# Reading a minibinder's interface with a bacterial FMN-binding domain

The target was a bacterial FMN-binding domain-containing protein, and the binder was a 93-residue minibinder.

Target sequence: MLAKVYVTKEEALKFAFQEVDTIDKKVVFLSGEEQKRVELLAKAKLDTRIFTFYIGKKGENILGYAVFGSHVVRTKPEVYMVVINPDATIKNVHILAFHEPEEYLPPRRWFEQFVGRVLDDALWPKRGIRAVSGATLSVNGITQEIRKALAVFQLMLLKER

Starting binder: MTLKEFYKKLSPKEKKVFLKILRYMRNFIKEKGSPTEFKEFLNKKKSKKKKKYKDLIQMALEFFSNLKDVIKFLYDYDDDDDDDLDDLDELFQ

Structure prediction before any mutation:
């Protein structure tokens, strides 16, 4: 199955924030110690030490944070965007590109389950997140990447308060 | 994140690797004239070292958007000590 690109990064960022004045890019690089702390919090191993946050602002007010992620399902990556509210709840999750057959793509309703959730022990398939038969690799992979993004946010951005 | 802040997060070996990556980028740009061409050059390489140091290479590319800062950083921080990094040279040939 050839790749299907649903939304460009630029288009996704325009949809992530309503009434936004500016979108600032903040690149986070994790030290070895920070990586270990993120992995403990996310309960998942990192394959990168770089996390890029796009911060939507209206004046000096932060509207939210967008993080792009990817996960290799079999041989090709799936690409998605997580939008995090300033209070560390998930605002939305968008699929941007999917390289496997469409029947392996979780339905829109599956992604809607994340809205309003936080990083906790319920944020896993077959716990607080309903699993999807036939899409186990995608569901597990996307959930892990969302947990990693929330963990980095909590440790590196939320602590700035 | 500034170059100095990033550099402080690196282990001693990672610091040597990162400085070597920056030196190659600087030299490549002197000869070819653009960071975009360097990124394209690296994308064509098939090296295990590219995978091993992918995060350091990516951060170098991020900082490269401000070439003057990179050149100033190298002038201040480069000690040219990379005797045990000969295998990294294969990535940049």
């Amino acid at each position: 199955m050839l790749a299907k690109v649903y939304v460009t990064k630029e288009e996704a960022l325009k949809f992530a924030f309503q009434e936004v004045d500016t979108i600032d890019k903040k690149v986070v690089f994790l030290s070895g110690e920070e990586q270990k702390r993120v992995e403990l919090l996310a309960k998942a191993k990192l394959d990168t030490r770089i996390f890029t946050f796009y911060i939507g602002k209206k004046g000096e007010n932060i509207l939210g944070y967008a993080v792009f992620g990817s996960h290799v399902v079999r041989t090709k990556p799936e690409v998605y965007m997580v939008v995090i509210n300033p209070d560390a709840t998930i605002k939305n999750v968008h699929i941007l590109a999917f390289h496997e057959p469409e029947e392996y793509l979780p339905p829109r309703r599956w992604f809607e389950q994340f809205v309003g959730r936080v990083l906790d022990d319920a944020l896993w398939p077959k716990r607080g997140i309903r699993a999807v038969s036939g899409a186990t690799l995608s569901v597990n992979g996307i959930t892990q990447e969302i947990r990693k993004a929330l963990a980095v946010f909590q440790l590196m951005l939320l602590k700035e308060r | 994140m500034t170059l100095k802040e990033f550099y402080k997060k690196l282990s001693p070996k990672e610091k040597k690797v990162f400085l070597k990556i920056l030196r190659y980028m600087r030299n490549f740009i002197k000869e070819k004239g653009s960071p975009t061409e360097f990124k394209e050059f690296l994308n064509k390489k098939k090296s295990k070292k590219k995978k091993k140091y992918k995060d350091l290479i990516q951060m170098a590319l991020e900082f490269f958007s401000n070439l003057k800062d990179v050149i100033k950083f190298l002038y201040d921080y480069d000690d040219d000590d990379d005797d045990d990094l000969d295998d990294l040279d294969e990535l940049f040939q």

The target's site comprised V27, F29 and I50 on strands, S31, D47, T48 and R49 in loops, and E34 and M156 in helices. It offered a hydrophobic patch bordered by polar and charged groups.

All structures and binding effects here were computed, and only experiments could confirm them. Each variant carried one new binder mutation and was compared with the reference, the best design up to that point.

## 1. F6Y

The F6Y variant's predicted grip on the target was far looser than before. In the binder's first helix, F6 had rested against target F29, but with tyrosine no reliable bound arrangement emerged. The added hydroxyl may have been too polar or bulky for this hydrophobic contact.

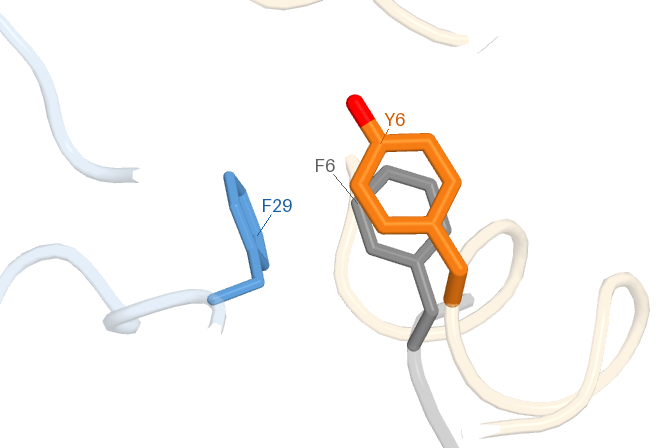
F6Y beside target F29, with the old side chain gray, the new one orange and the target's residues blue. In every panel, a dashed line is a polar contact in that particular model; only those that persist from model to model count as bonds in the text.

## 2. E62I

The predicted effect of E62I on binding, judged against the reference, was an improvement. The glutamate in binder helix 4 had formed a salt bridge with target K25, whereas isoleucine just grazed target V27. An exposed salt bridge can be worth little, and a nonpolar neighbor may have suited the patch better. E62I was carried forward.

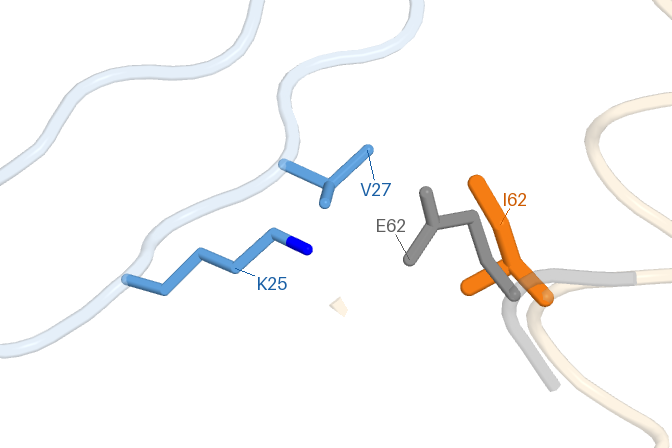
E62I with target K25 and V27.

## 3. D55Y

The computed outcome of D55Y for target engagement was a large loss. From helix 4, binder D55 had hydrogen-bonded to target T48 and the backbone of R49 while lying against I50. Tyrosine left no dependable pose, perhaps because a large neutral ring could not replace a compact carboxylate against this loop.

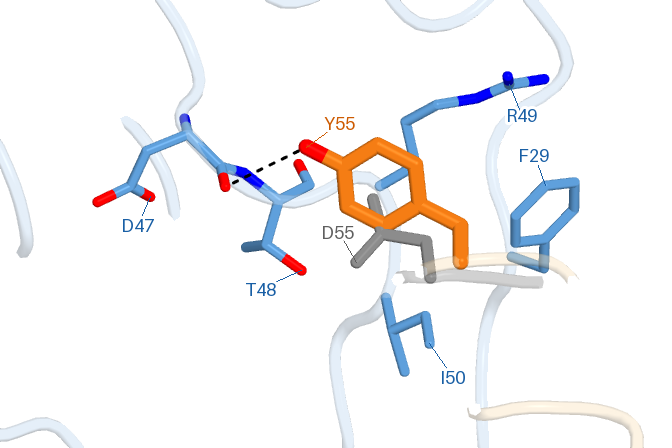
D55Y with target F29, D47, T48, R49 and I50.

## 4. Y75K

The Y75K variant's modelled grip was about as tight as before. Neither side chain at this position in binder helix 5 kept up contact with the target, which probably explained why so large a chemical change mattered so little. The reference retained tyrosine.

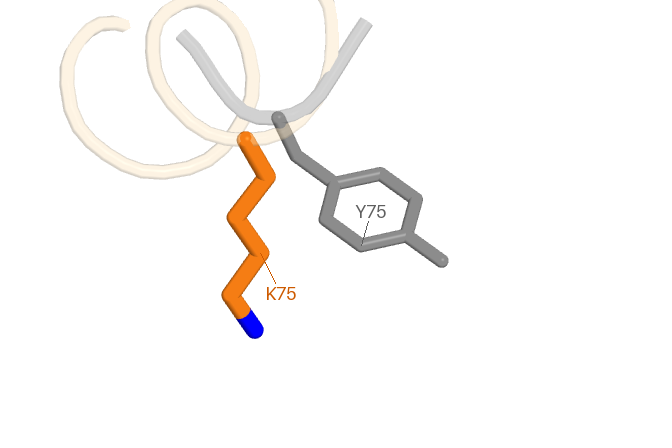
Y75K, with no target residue near enough to draw.

## 5. K9Y

The effect of K9Y on predicted binding was a large reduction. Binder K9, in helix 1, had hydrogen-bonded to the backbone of target F29, leaned on F29 and S31, and formed a salt bridge with E34. Tyrosine only brushed those three residues. Binder M1 also lost F29, while D55 gained packing against target R49. Lysine's flexible stem and charged tip seemed to do jobs that a ring could not.

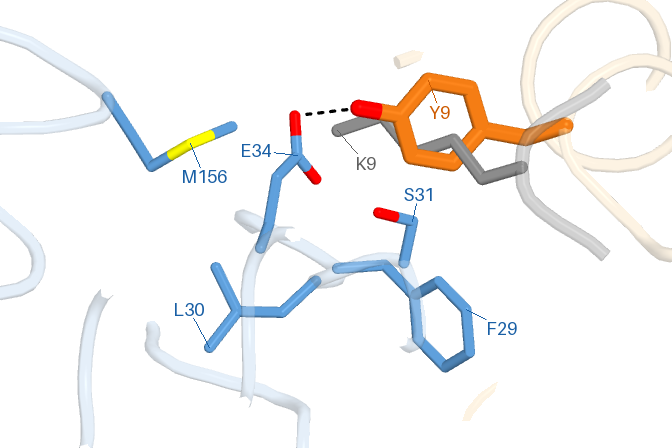
K9Y with target F29, L30, S31, E34 and M156.

## 6. D55S

For target engagement, D55S brought a large predicted loss. Serine kept the hydrogen bond to the target's R49 backbone and lay against R49 and I50, but the bond to T48 disappeared. Binder K9 also stopped packing against target F29. A small neutral hydroxyl apparently could not stand in for the carboxylate.

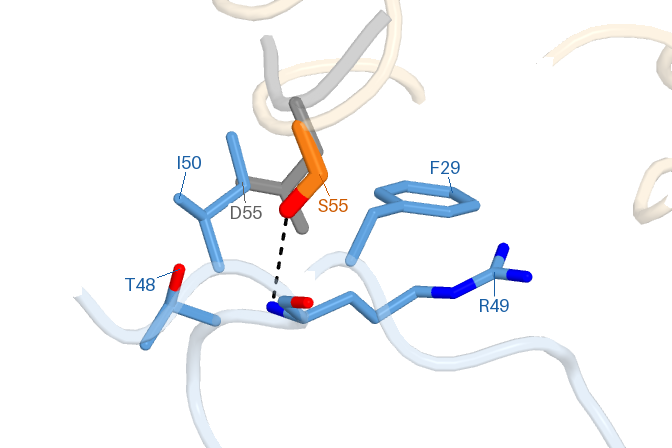
D55S with target F29, T48, R49 and I50.

## 7. K9S

The K9S variant's expected grip was much looser than the reference's. Serine held none of lysine's contacts with target F29, S31 and E34. As with K9Y, binder M1 left F29 and D55 settled against target R49. Both replacements suggested that this position needed reach together with positive charge.

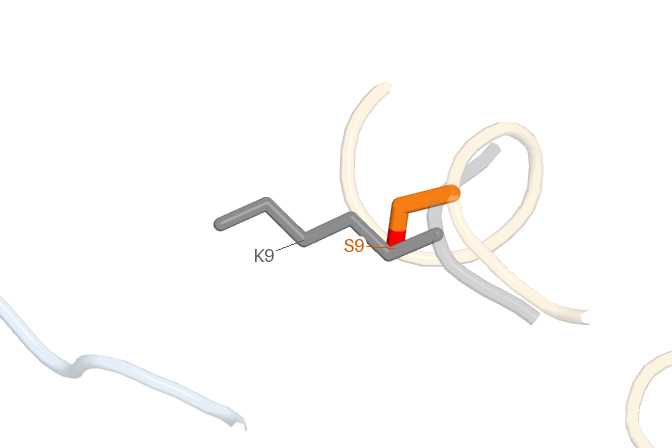
K9S, with the old binder overlaid on the new pose and no target residue near enough to draw.

## 8. K54R

The computed effect of K54R on binding was roughly neutral. Arginine, like lysine, reached from binder helix 4 to hydrogen-bond with the backbone of target D47. The two long, positive donors appeared interchangeable here, and the reference kept lysine.

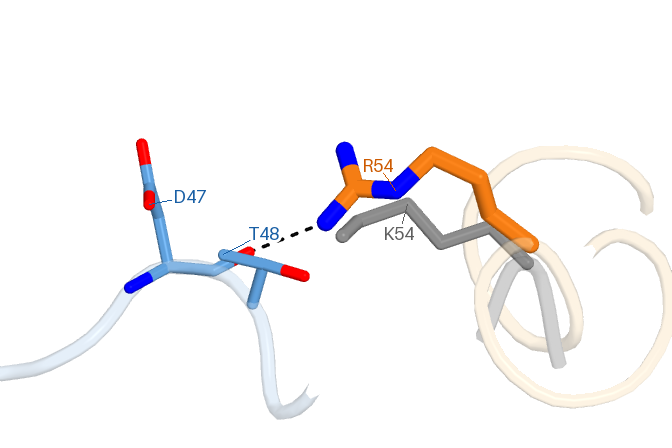
K54R with target D47 and T48.

## 9. D55N

The modelled outcome of D55N for engagement was a large loss. Asparagine preserved the hydrogen bonds to target T48 and the R49 backbone, though its packing shifted from I50 to R49. The contacts alone hardly explained so steep a drop. All three replacements of binder D55 had removed its negative charge, which may have mattered beside the target's positive R49.

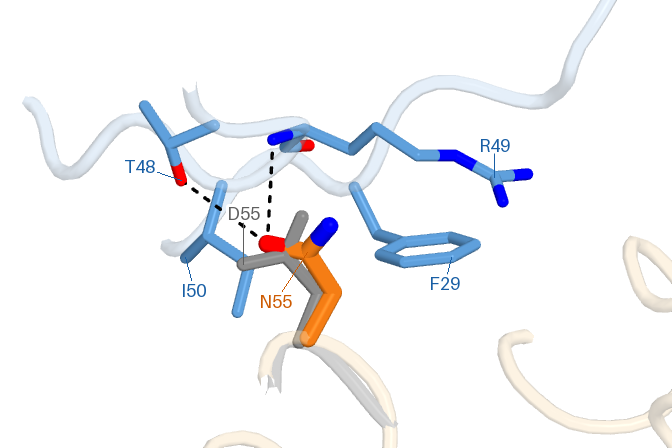
D55N with target F29, T48, R49 and I50.

## 10. L10W

The L10W variant's grip was predicted to be far looser than before. From the loop after binder helix 1, L10 had nestled against target F29. With tryptophan, the binder could not be placed with confidence. The larger double ring probably crowded a space that suited leucine.

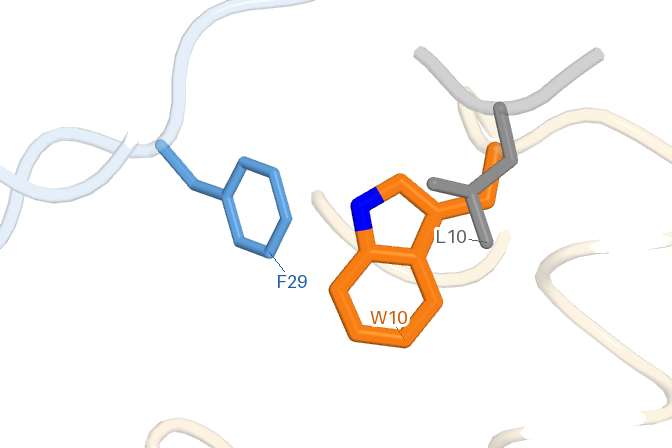
L10W beside target F29.

## 11. K49A

Judged against the reference, the predicted effect of K49A on binding was an improvement. Neither lysine nor alanine at this binder loop position touched the target consistently, and binder K54 lost its hydrogen bond to the target's D47 backbone. The contacts did not explain the gain, although trimming a charge from a lysine-rich stretch might have eased repulsion within the binder. K49A joined E62I in the reference.

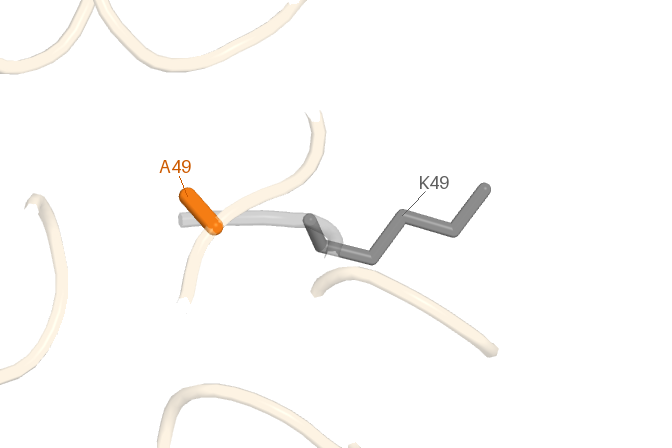
Binder K49A, with the old binder overlaid on the new pose and no target residue near enough to draw.

## 12. F6V

The computed outcome of F6V for engagement was a loss. Valine still met target F29, and binder M1 gained contact with target V28, but binder M59 lost target V27. Unlike tyrosine, valine preserved a bound pose, yet its smaller nonpolar surface probably filled the space less well than phenylalanine.

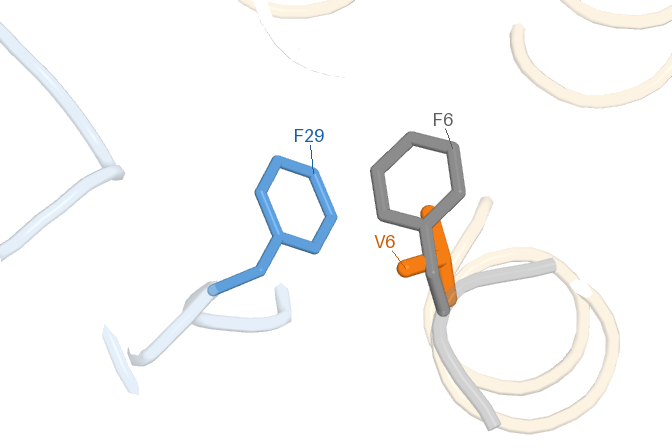
F6V beside target F29.

## 13. V17A

The V17A variant's predicted grip was neither appreciably tighter nor looser than before. This position in binder helix 2 had no lasting target contact with either residue, so shortening it apparently cost the interface little. The mutation was not kept.

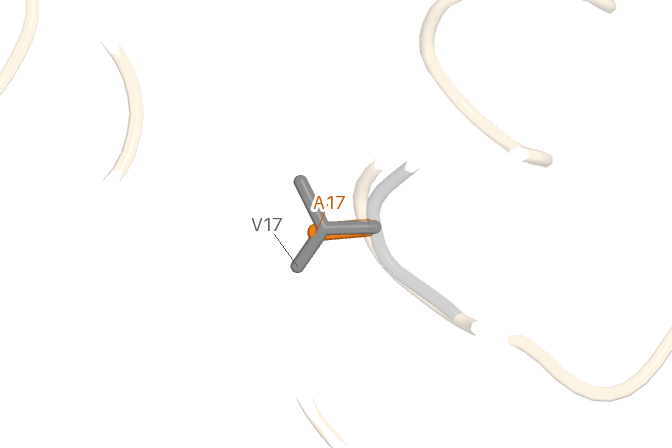
V17A, with no target residue near enough to draw.

## 14. F6N

The modelled effect of F6N on binding was a large reduction. Replacing the ring that met target F29 with a small amide left no trustworthy pose. Together with F6Y and F6V, this suggested that binder position 6 needed a side chain both sizable and fully nonpolar.

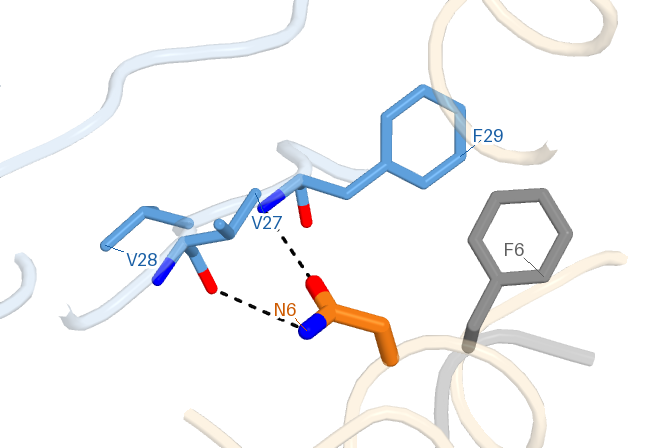
F6N with target V27, V28 and F29.

## 15. L10W

The outcome of L10W, now made in the reference carrying K49A, was a large predicted loss of engagement. Leucine's contact with target F29 again gave way to an uncertain pose. The agreement across two backgrounds supported the idea that tryptophan fitted poorly here.

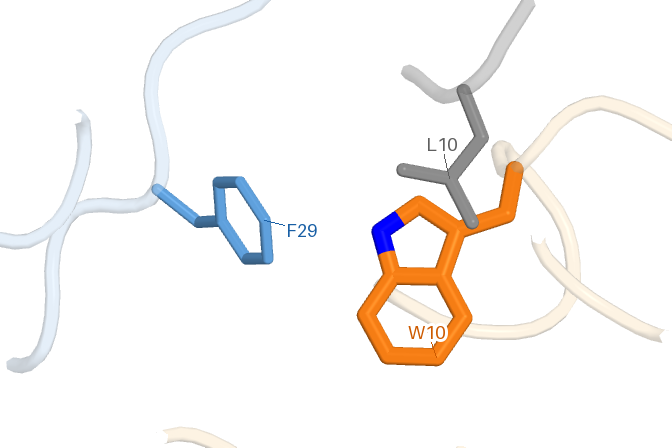
L10W in the K49A background, beside target F29.

## 16. E14F

The E14F variant's computed grip was much looser than before. Binder E14, in helix 2, had formed a salt bridge with target R49. Phenylalanine could offer no such pairing, and no convincing complex emerged. Losing an acid positioned to meet the arginine was a likely cause.

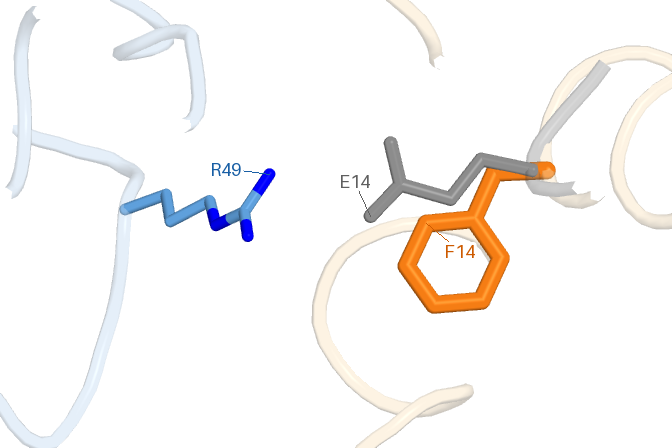
E14F beside target R49.

## 17. E14D

The expected effect of E14D on binding, relative to the reference, was a large reduction. Aspartate still formed the salt bridge with target R49, so the contacts did not account for the drop. Being one carbon shorter, it may have strained the pairing or suited the binder's helix less well. Charge alone was apparently insufficient.

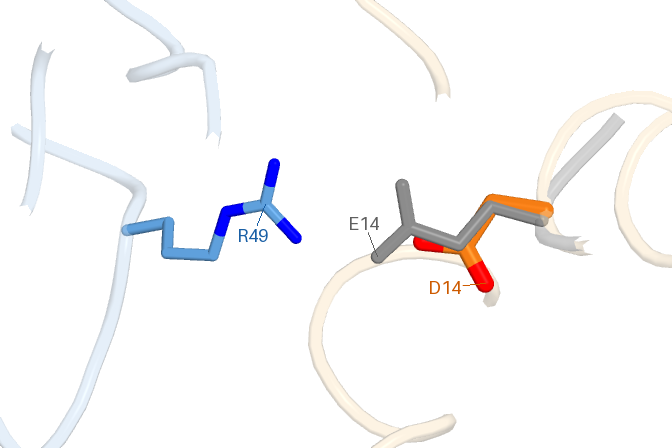
E14D beside target R49.

## What this target wants from a binder

The best design overall carried E62I and K49A. It was predicted to bind better than the starting design, with a confidently modelled interface.

Final binder: MTLKEFYKKLSPKEKKVFLKILRYMRNFIKEKGSPTEFKEFLNKKKSKAKKKYKDLIQMALIFFSNLKDVIKFLYDYDDDDDDDLDDLDELFQ

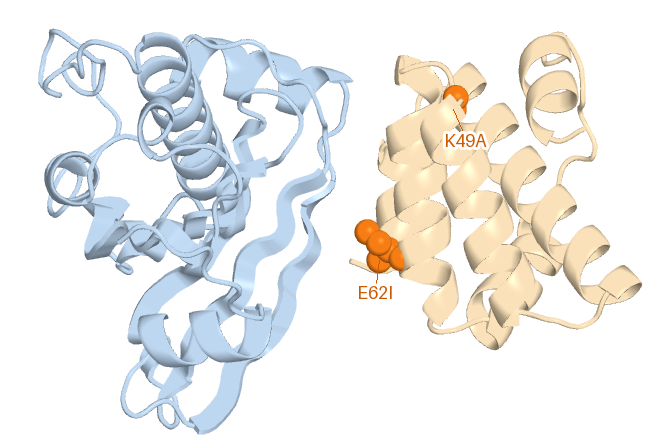
The final complex, with the target pale blue, the binder pale orange and the side chains changed from the start as orange spheres.

The predictions favored a closely fitted nonpolar cover for the target's strand patch. Phenylalanine at binder position 6 and leucine at 10 met target F29, and isoleucine at 62, beside target V27, was preferred to glutamate. Binder M1 also lay against target F29, Q58 against I50, M59 against V27, F29 and I50, and K51 against D47, but these four binder positions were never varied.

Around that patch, the predictions favored three particular charged residues on the binder: lysine at 9 for the target's F29 backbone and E34, glutamate at 14 for R49, and aspartate at 55 for T48 and the R49 backbone. Binder positions 17, 54 and 75 tolerated the substitutions tried, and alanine was preferred to lysine at binder position 49 for reasons that remained unclear.

The changes to avoid, by these predictions, were polar or smaller side chains at binder position 6, tryptophan at 10, and loss of charge at 9, 14 or 55. Even the conservative E14D and D55N were strongly disfavored, so keeping a salt bridge or hydrogen bond did not guarantee keeping the predicted affinity.